The target is a SnoaL-like domain-containing protein from Lentilactobacillus. Its binding site is mostly helical, with a short loop linking two of the helices and a strand contributing one histidine.

Target sequence: MSEKEQTINQYFQLSDQASKSQAALHSIIELFADDAEIFGATGETCAGTKAITNFFTDFFNRNVKLKHLCHVFMADNHYKAEWAVSGQKKTGDLFALHGYDTYEFDSTNHIKYLKVTIAN

The binder is a nanobody, numbered sequentially along its chain, and starts as: QVQLVESGGGLVQAGGSLRLSCTASGRISDIYDMAWFRQAPGKEREFLATVFWKDGDTYYMDSVKGRFTISRDKGKNTVYLQMDSLKPEDTAVYYCTASDSSKARTLYWGQGTQVTVSS

Predicted structure:
Amino acid sequence: MSEKEQTINQYFQLSDQASKSQAALHSIIELFADDAEIFGATGETCAGTKAITNFFTDFFNRNVKLKHLCHVFMADNHYKAEWAVSGQKKTGDLFALHGYDTYEFDSTNHIKYLKVTIAN
Amino acid sequence: QVQLVESGGGLVQAGGSLRLSCTASGRISDIYDMAWFRQAPGKEREFLATVFWKDGDTYYMDSVKGRFTISRDKGKNTVYLQMDSLKPEDTAVYYCTASDSSKARTLYWGQGTQVTVSS
């Protein structure tokens, strides 16, 4: 398993704990390069450590339980993940989603680009 | 002001065991969870495991699941990491952290303790 595949698997493992664990939240943010960009499924974007920190902090404040399955693969010269998640919002509402991520990494094995797409 | 003090690091042969401990003191009134990280030479710091203070629930990353056990003693504000079946790749500085449920987004760090596993 490559270092990049390991990083993506860690991202999903940490995502399952970051609503409850400040250590996990800290760790997920550290996977990203200082100049990283995230492109969300609805067209939202965030760039740089401050925006990414706020993005994940707000996300995990709203979503109090998460359980991901993921499959990491290569396509079109990018690392990608197909994922499925079940979750519970802070309001109590349950949800399930299916989607795909596309990743790019910098030379130090930090995520520099993440694009999230929700599947139908 | 919060202080975290790790102890229990050292040199051990592959296949051996060590127990780390970390005690929180100072103005930490409501510990939410305590956790262990490590940083191996030339590697990024890695989250390993956490224990939630109120109910004692635990979570482990796959890299250590089955070999490491995190536990706590609430009366001593102390977290432990029992490390069994140690491998040379477990060589790292090990750090403990504590979060405070009354202070959002605050994570306190210890100074670290060295663990060296010889082949």

Initially, CDR1 and CDR2 meet the target's loop at K20 and S21, CDR3 lies against target Q22, A23 and H26, and framework side chains cover the helical surface. All structures and outcomes here are computed, so each change in binding is a prediction rather than a measurement. Every variant is made from, and compared with, the best design so far, called the template.

The variant D33N + A35I + F52Y is predicted to bind far worse. In the template, binder D33 hydrogen-bonds to target S21, A35 grazes target A23, and F52 rests on target K20 and S21. The substitutions remove a charge and add bulk near this loop, but the variant cannot be placed reliably on the target, so the cause stays open.

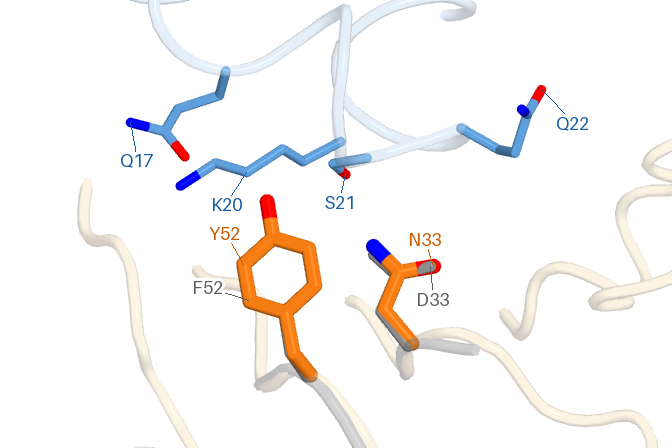
F52Y and D33N overlaid on the template's pose near target K20 and S21, with old side chains gray, new ones orange and target residues blue. Each close-up shows one of several predicted models, with close polar atoms joined by dashes; only those that persist from model to model count as bonds in the text.

A35I + F52Y + L107S is predicted to destabilize the complex greatly. Binder D33 stays this time, but L107, whose hydrocarbon side chain lies against target Q22, A23 and H26, becomes a small polar serine. No dependable arrangement emerges, and the loss of leucine cannot be separated from the two enlargements.

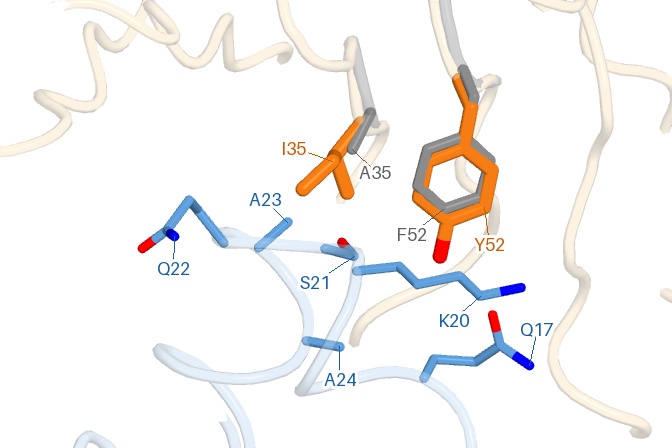
F52Y and A35I on the template's pose, beside target K20, S21 and A23.

With Y32Q + L107A, predicted binding is worse. Binder Y32 packs against target K20, whereas the new glutamine hydrogen-bonds to that residue's backbone. Alanine at 107 keeps none of leucine's steady contacts, probably because it is too short. The salt bridge from binder R105 to target D58 also disappears, as does the packing of binder D62 against target Q13.

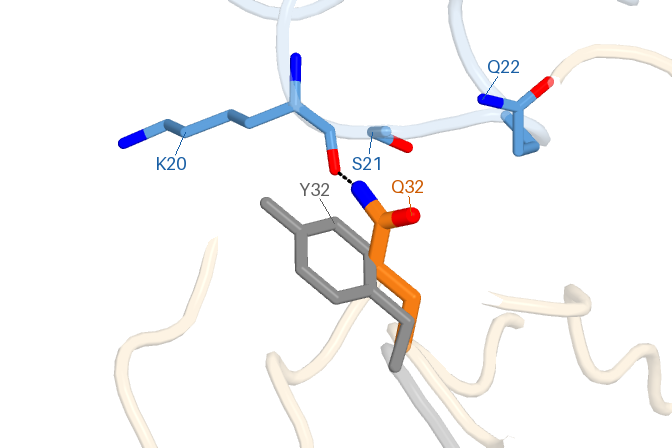
Y32Q beside target K20, S21 and Q22.

L107V alone is predicted to bind far worse. Valine is still hydrophobic, but it is shorter than leucine and branches next to the backbone. The modelled complex becomes uncertain, which suggests that covering target Q22, A23 and H26 takes a particular reach and shape as well as a nonpolar surface.

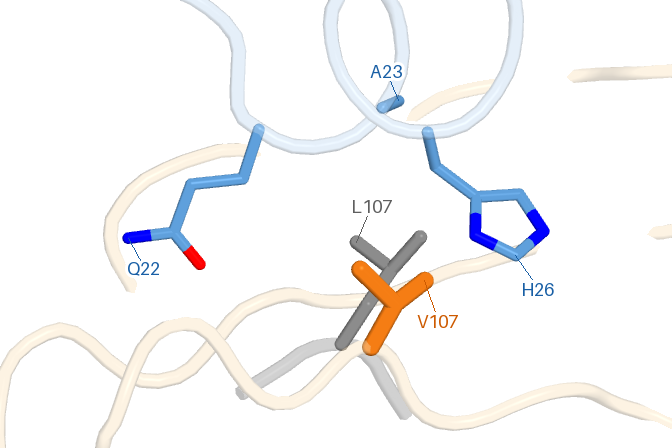
L107V with target Q22, A23 and H26.

For T50I + Y59I + L107Y, the prediction is a much less stable complex. Binder T50 only brushes target S21, while Y59 hydrogen-bonds to target Q13 and leans on target Q17. Isoleucine has neither tyrosine's hydroxyl nor its flat ring, and position 107 gains a bulky aromatic group. Without a trustworthy structure, these effects cannot be untangled.

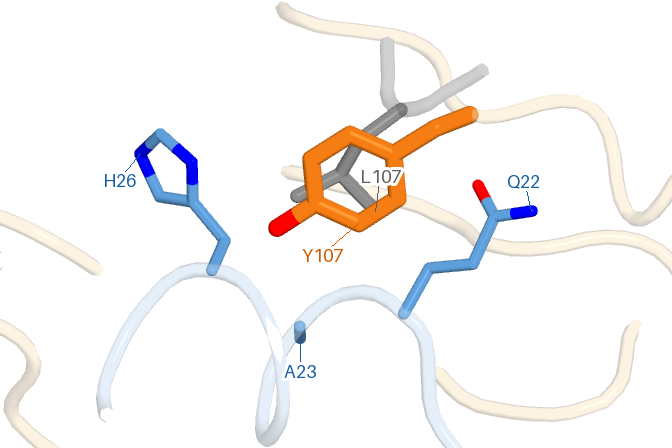
L107Y next to target Q22, A23 and H26.

Y32I + D33Y + Y59V is predicted to bind much worse. It replaces the binder's rings on target K20 and Q17 with smaller, branched side chains, and puts a large ring where aspartate bonds to target S21. Any of these might upset the fit, and the variant's position on the target is unresolved.

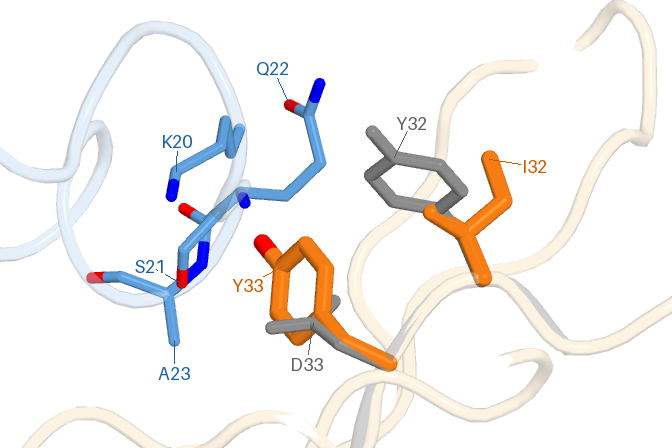
D33Y and Y32I overlaid on the template's pose, near target K20, S21 and Q22.

A large destabilization is predicted for Y32T + Y59H + L107S. All three binder side chains shrink, plausibly withdrawing surface from target K20, from Q13 and Q17, and from the patch around A23. That reading rests on the template's contacts, since the variant has no reliable placement.

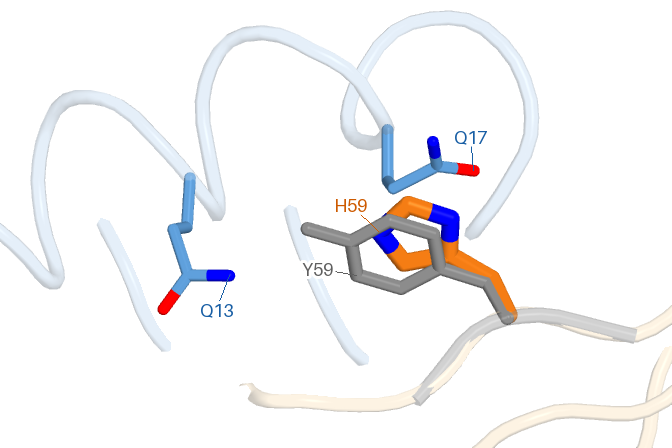
Y59H on the template's pose, with target Q13 and Q17.

S99G is predicted to bind far better and becomes the template. Binder S99 packs against target Q22, which glycine hardly reaches, so the gain seems to arise elsewhere. Hydrogen bonds appear from binder D33 to the backbone of target Q22, from the backbone of binder K103 to target N61, and from binder R105 to the backbone of target A18. Binder Y59, M61 and D62 give up contacts with target Q13. Glycine has no side chain and permits unusual backbone angles, which may let CDR3 and its neighbours settle more closely around the target's loop.

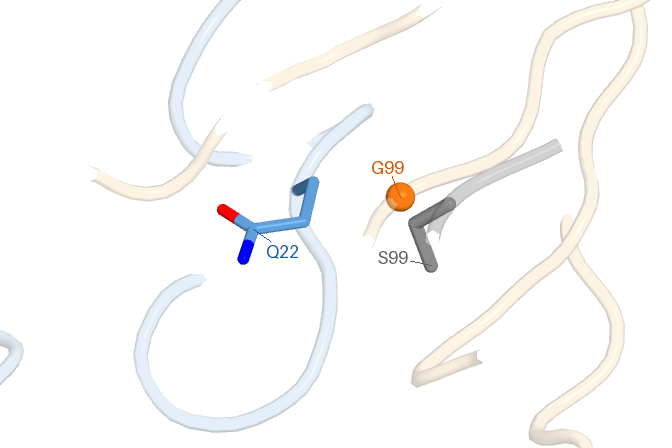
S99G beside target Q22.

On this template, T50D + D100Q is predicted to destabilize the complex. Aspartate at 50 turns a glancing contact with target S21 into a hydrogen bond, position 100 keeps its backbone bond to target Q22, and binder Y59 gains bonds to target Q13. However, binder D33 no longer packs against target S21, and the bonds just acquired by binder K103 and R105 vanish. A new hydrogen bond has to be weighed against what is lost around it.

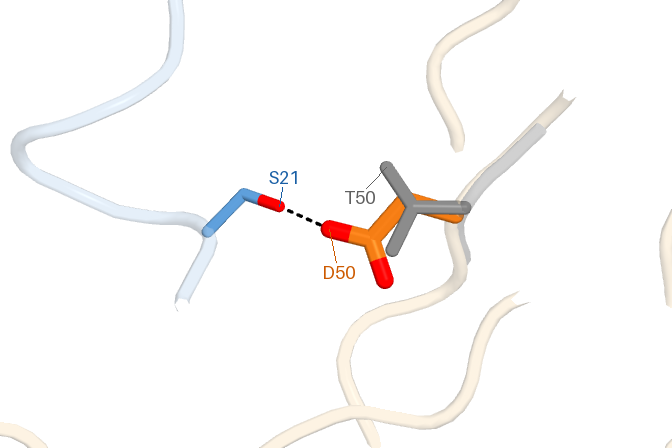
T50D next to target S21.

Binding is predicted to be far worse with D33G + T50Y. Binder D33 now bonds to both target S21 and the backbone of target Q22, using a carboxylate that glycine lacks. Tyrosine at 50 may also crowd the same loop, though the modelled complex is too uncertain to confirm either explanation.

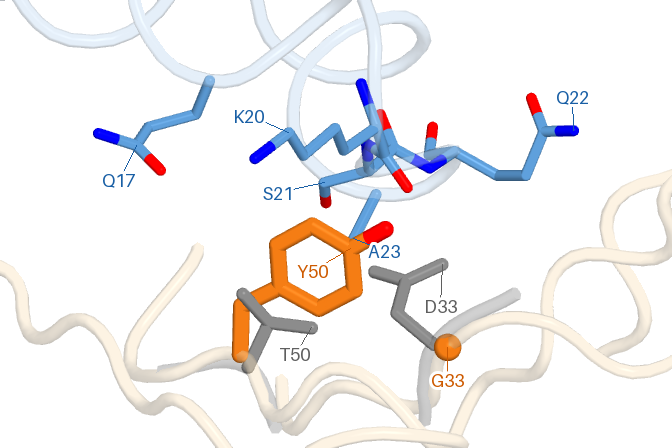
D33G and T50Y overlaid on the template's pose, near target K20, S21 and Q22.

D33E + A35L + Y59F is predicted to destabilize the complex severely. Locally, little looks amiss: glutamate keeps aspartate's contacts and adds a bond to the backbone of target A23, leucine packs against that same residue, and phenylalanine stays on target Q17. Elsewhere, binder F37 loses its packing with target H26, binder F47 its packing with target A23, and binder K103 its bond to target N61. The longer side chains at 33 and 35 may be holding the framework away from the helix.

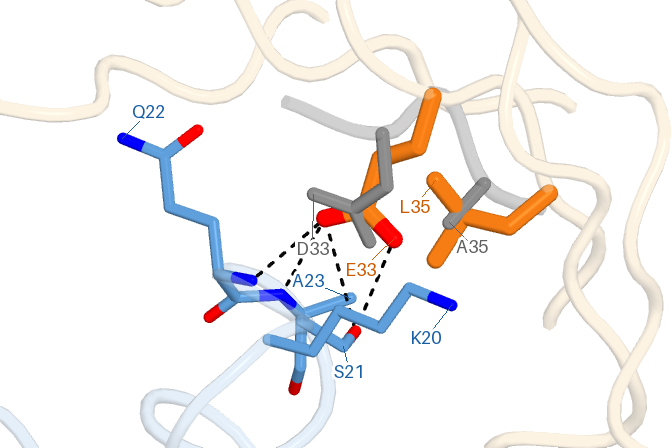
D33E and A35L with target S21, Q22 and A23.

D100L + R105G is predicted to stabilize the complex, and both substitutions carry forward. Position 100 bonds to target Q22 through its backbone, so leucine preserves that link. Binder R105 gives up extensive contacts with target A18, S21, Q22, L25 and N61, and the glycine backbone bonds to target Q22 and H26 instead. Although binder K103 loses its bond, CDR1 engages further: Y32 bonds to the backbone of target S19 and packs against target Q22, while D33 reaches the backbone of target A23. Closer seating on the loop plausibly outweighs the loss of arginine.

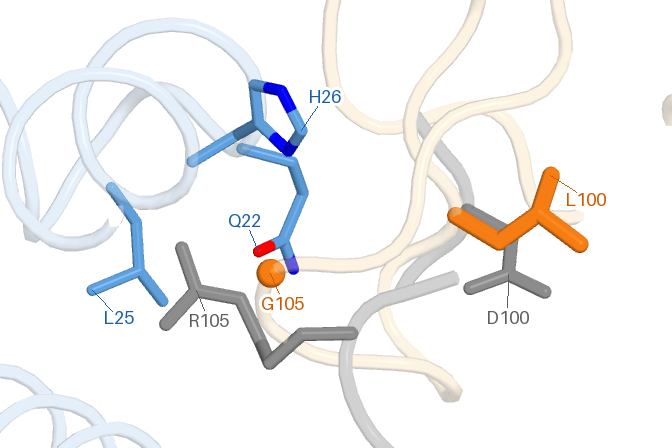
R105G and D100L near target Q22, L25 and H26, with the previous binder laid onto the new pose.

The variant F52Q + S102D + A104P is predicted to bind better and takes over as template. The contacts do not explain why: position 52 still lies against target K20, 102 still has no lasting partner, and 104 still rests on target T57. Proline might stiffen CDR3 in a useful shape, but no substitution here is tested alone.

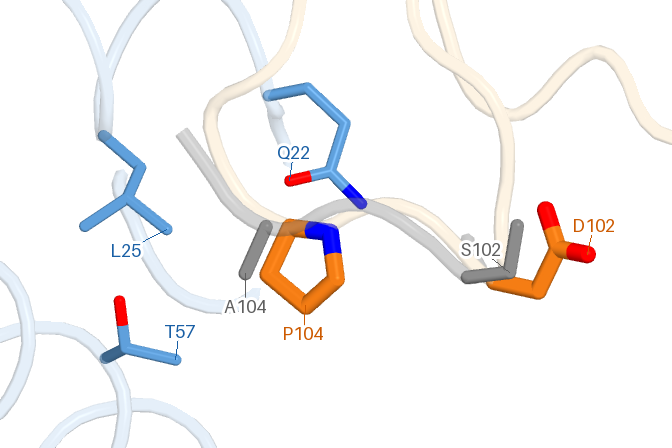
A104P and S102D with target Q22, L25 and T57.

T97S leaves predicted binding essentially unchanged, and the template keeps threonine. Either side chain only skims target A23, so the methyl group that distinguishes them seems to matter little.

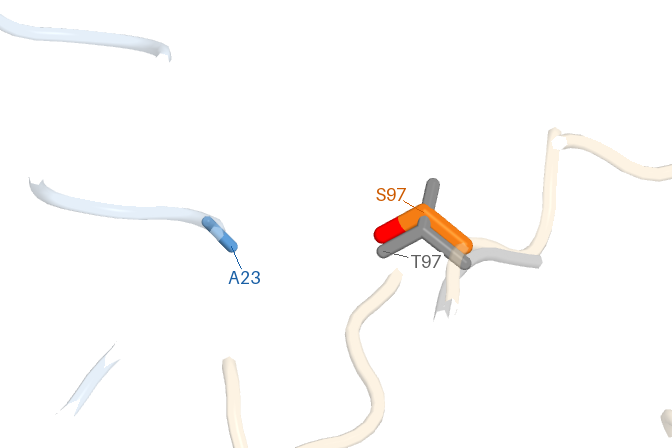
T97S beside target A23.

With T97Y + G99T, the complex is predicted to be less stable. In the template, these positions scarcely contact target A23 and Q22. The variant sits differently, with its tyrosine against target H26 and hydrogen-bonded to target E30, which both new side chains also pack against. The added bulk may not fit the earlier arrangement.

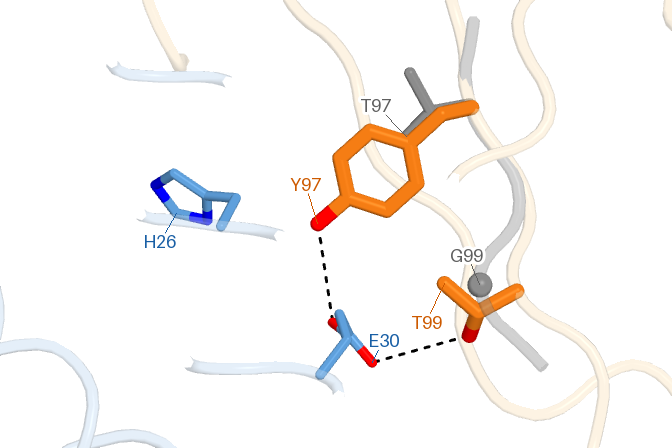
T97Y and G99T near target H26 and E30, with the template laid onto the new pose.

Y32R + G99L is predicted to bind worse. Binder Y32 spans target S19 through Q22, but in the variant's altered pose the arginine bonds to the backbone of target H68 and lies near target K67, another positive charge. Leucine at 99 meets target L69. Losing the ring, filling the space at 99, or both may displace the binder.

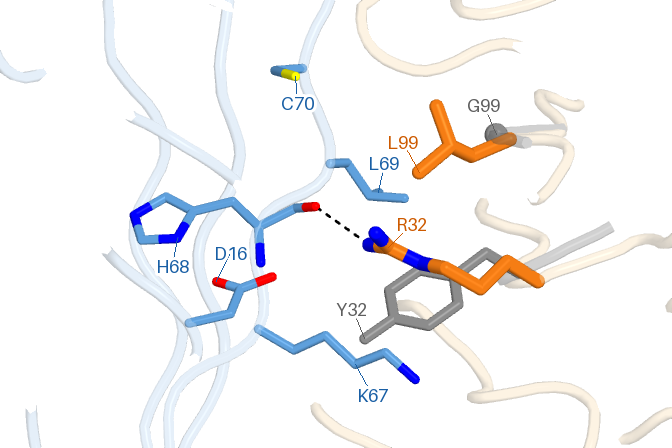
Y32R and G99L near target K67, H68 and L69, with the template laid onto the new pose.

For L107F, a large loss of stability is predicted. Phenylalanine offers more hydrophobic surface than leucine, yet no convincing complex results. Its rigid, flat ring presumably matches target Q22, A23 and H26 less well than leucine's branched tip.

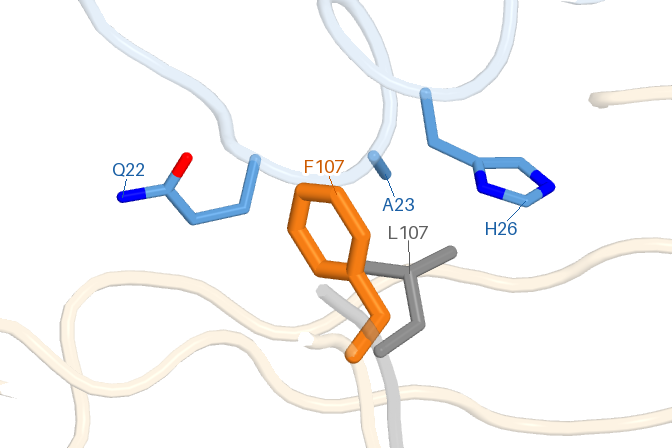
L107F on the template's pose, beside target Q22, A23 and H26.

Q52N + S101K is predicted to bind about as well as the template and is not kept. Asparagine retains the packing against target K20 and adds a bond to its backbone, while position 101 remains at the fringe of target Q22. Binder D55 forms a salt bridge with target K20, binder D57 packs against it, and binder T50 closes on target S21. These additions bring no clear benefit, perhaps because polar groups must shed water to pair up.

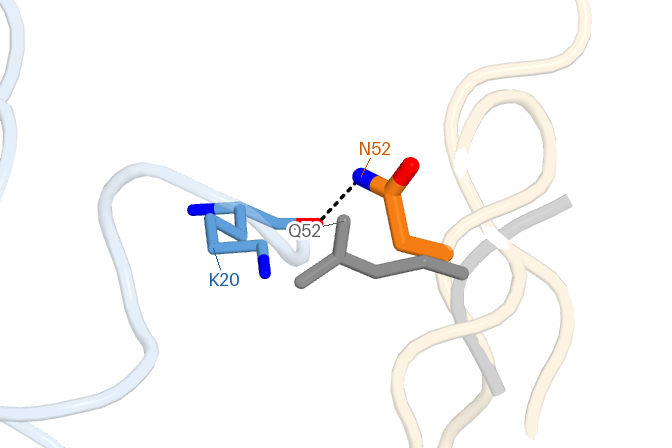
Q52N next to target K20.

The best design overall carries F52Q + S99G + D100L + S102D + A104P + R105G and is predicted to bind far better than the start, with a confidently modelled interface.

Final sequence: QVQLVESGGGLVQAGGSLRLSCTASGRISDIYDMAWFRQAPGKEREFLATVQWKDGDTYYMDSVKGRFTISRDKGKNTVYLQMDSLKPEDTAVYYCTAGLSDKPGTLYWGQGTQVTVSS

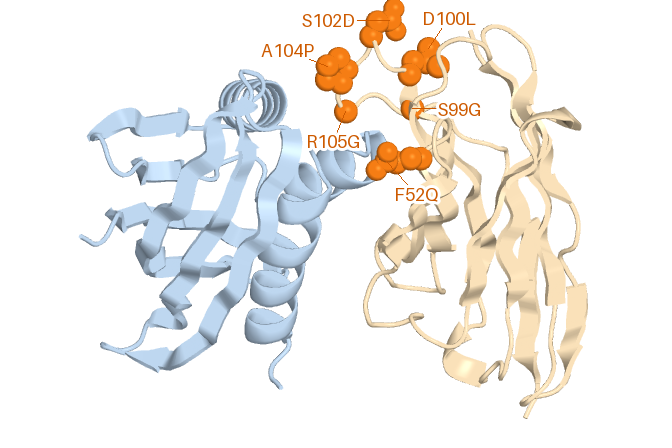
The whole final complex, with the target pale blue, the binder pale orange and side chains that differ from the start as orange spheres.

The predictions favor a binder that fits closely around target S19 through A23. In CDR1, that means a tyrosine at 32 to lie along this stretch and a short carboxylate at 33 to bond with target S21 and the adjoining backbone. In CDR3, they favor glycine at 99, the only improvement traced to a single substitution, and backbone bonds from 100 and 105 to target Q22. Binder L100 with G105, and Q52 with D102 and P104, are supported only as groups. Position 107 calls for leucine, as valine and phenylalanine are each predicted to bind far worse.

Around this center, binder F37, F47, M61 and W109 supply aromatic and nonpolar cover for the helices, notably target L14, A23 and H26, while binder E44 and D62 bond to target H110 and Q13, respectively. These framework positions are not varied. Binder Y59 rests on target Q17, and its replacements appear only in unfavorable combinations.

The predictions argue against resizing 107 and, less directly, against adding bulk at 33, 35, 50, 97 or 99. They favor preserving the fit of the whole interface over collecting extra contacts at one position.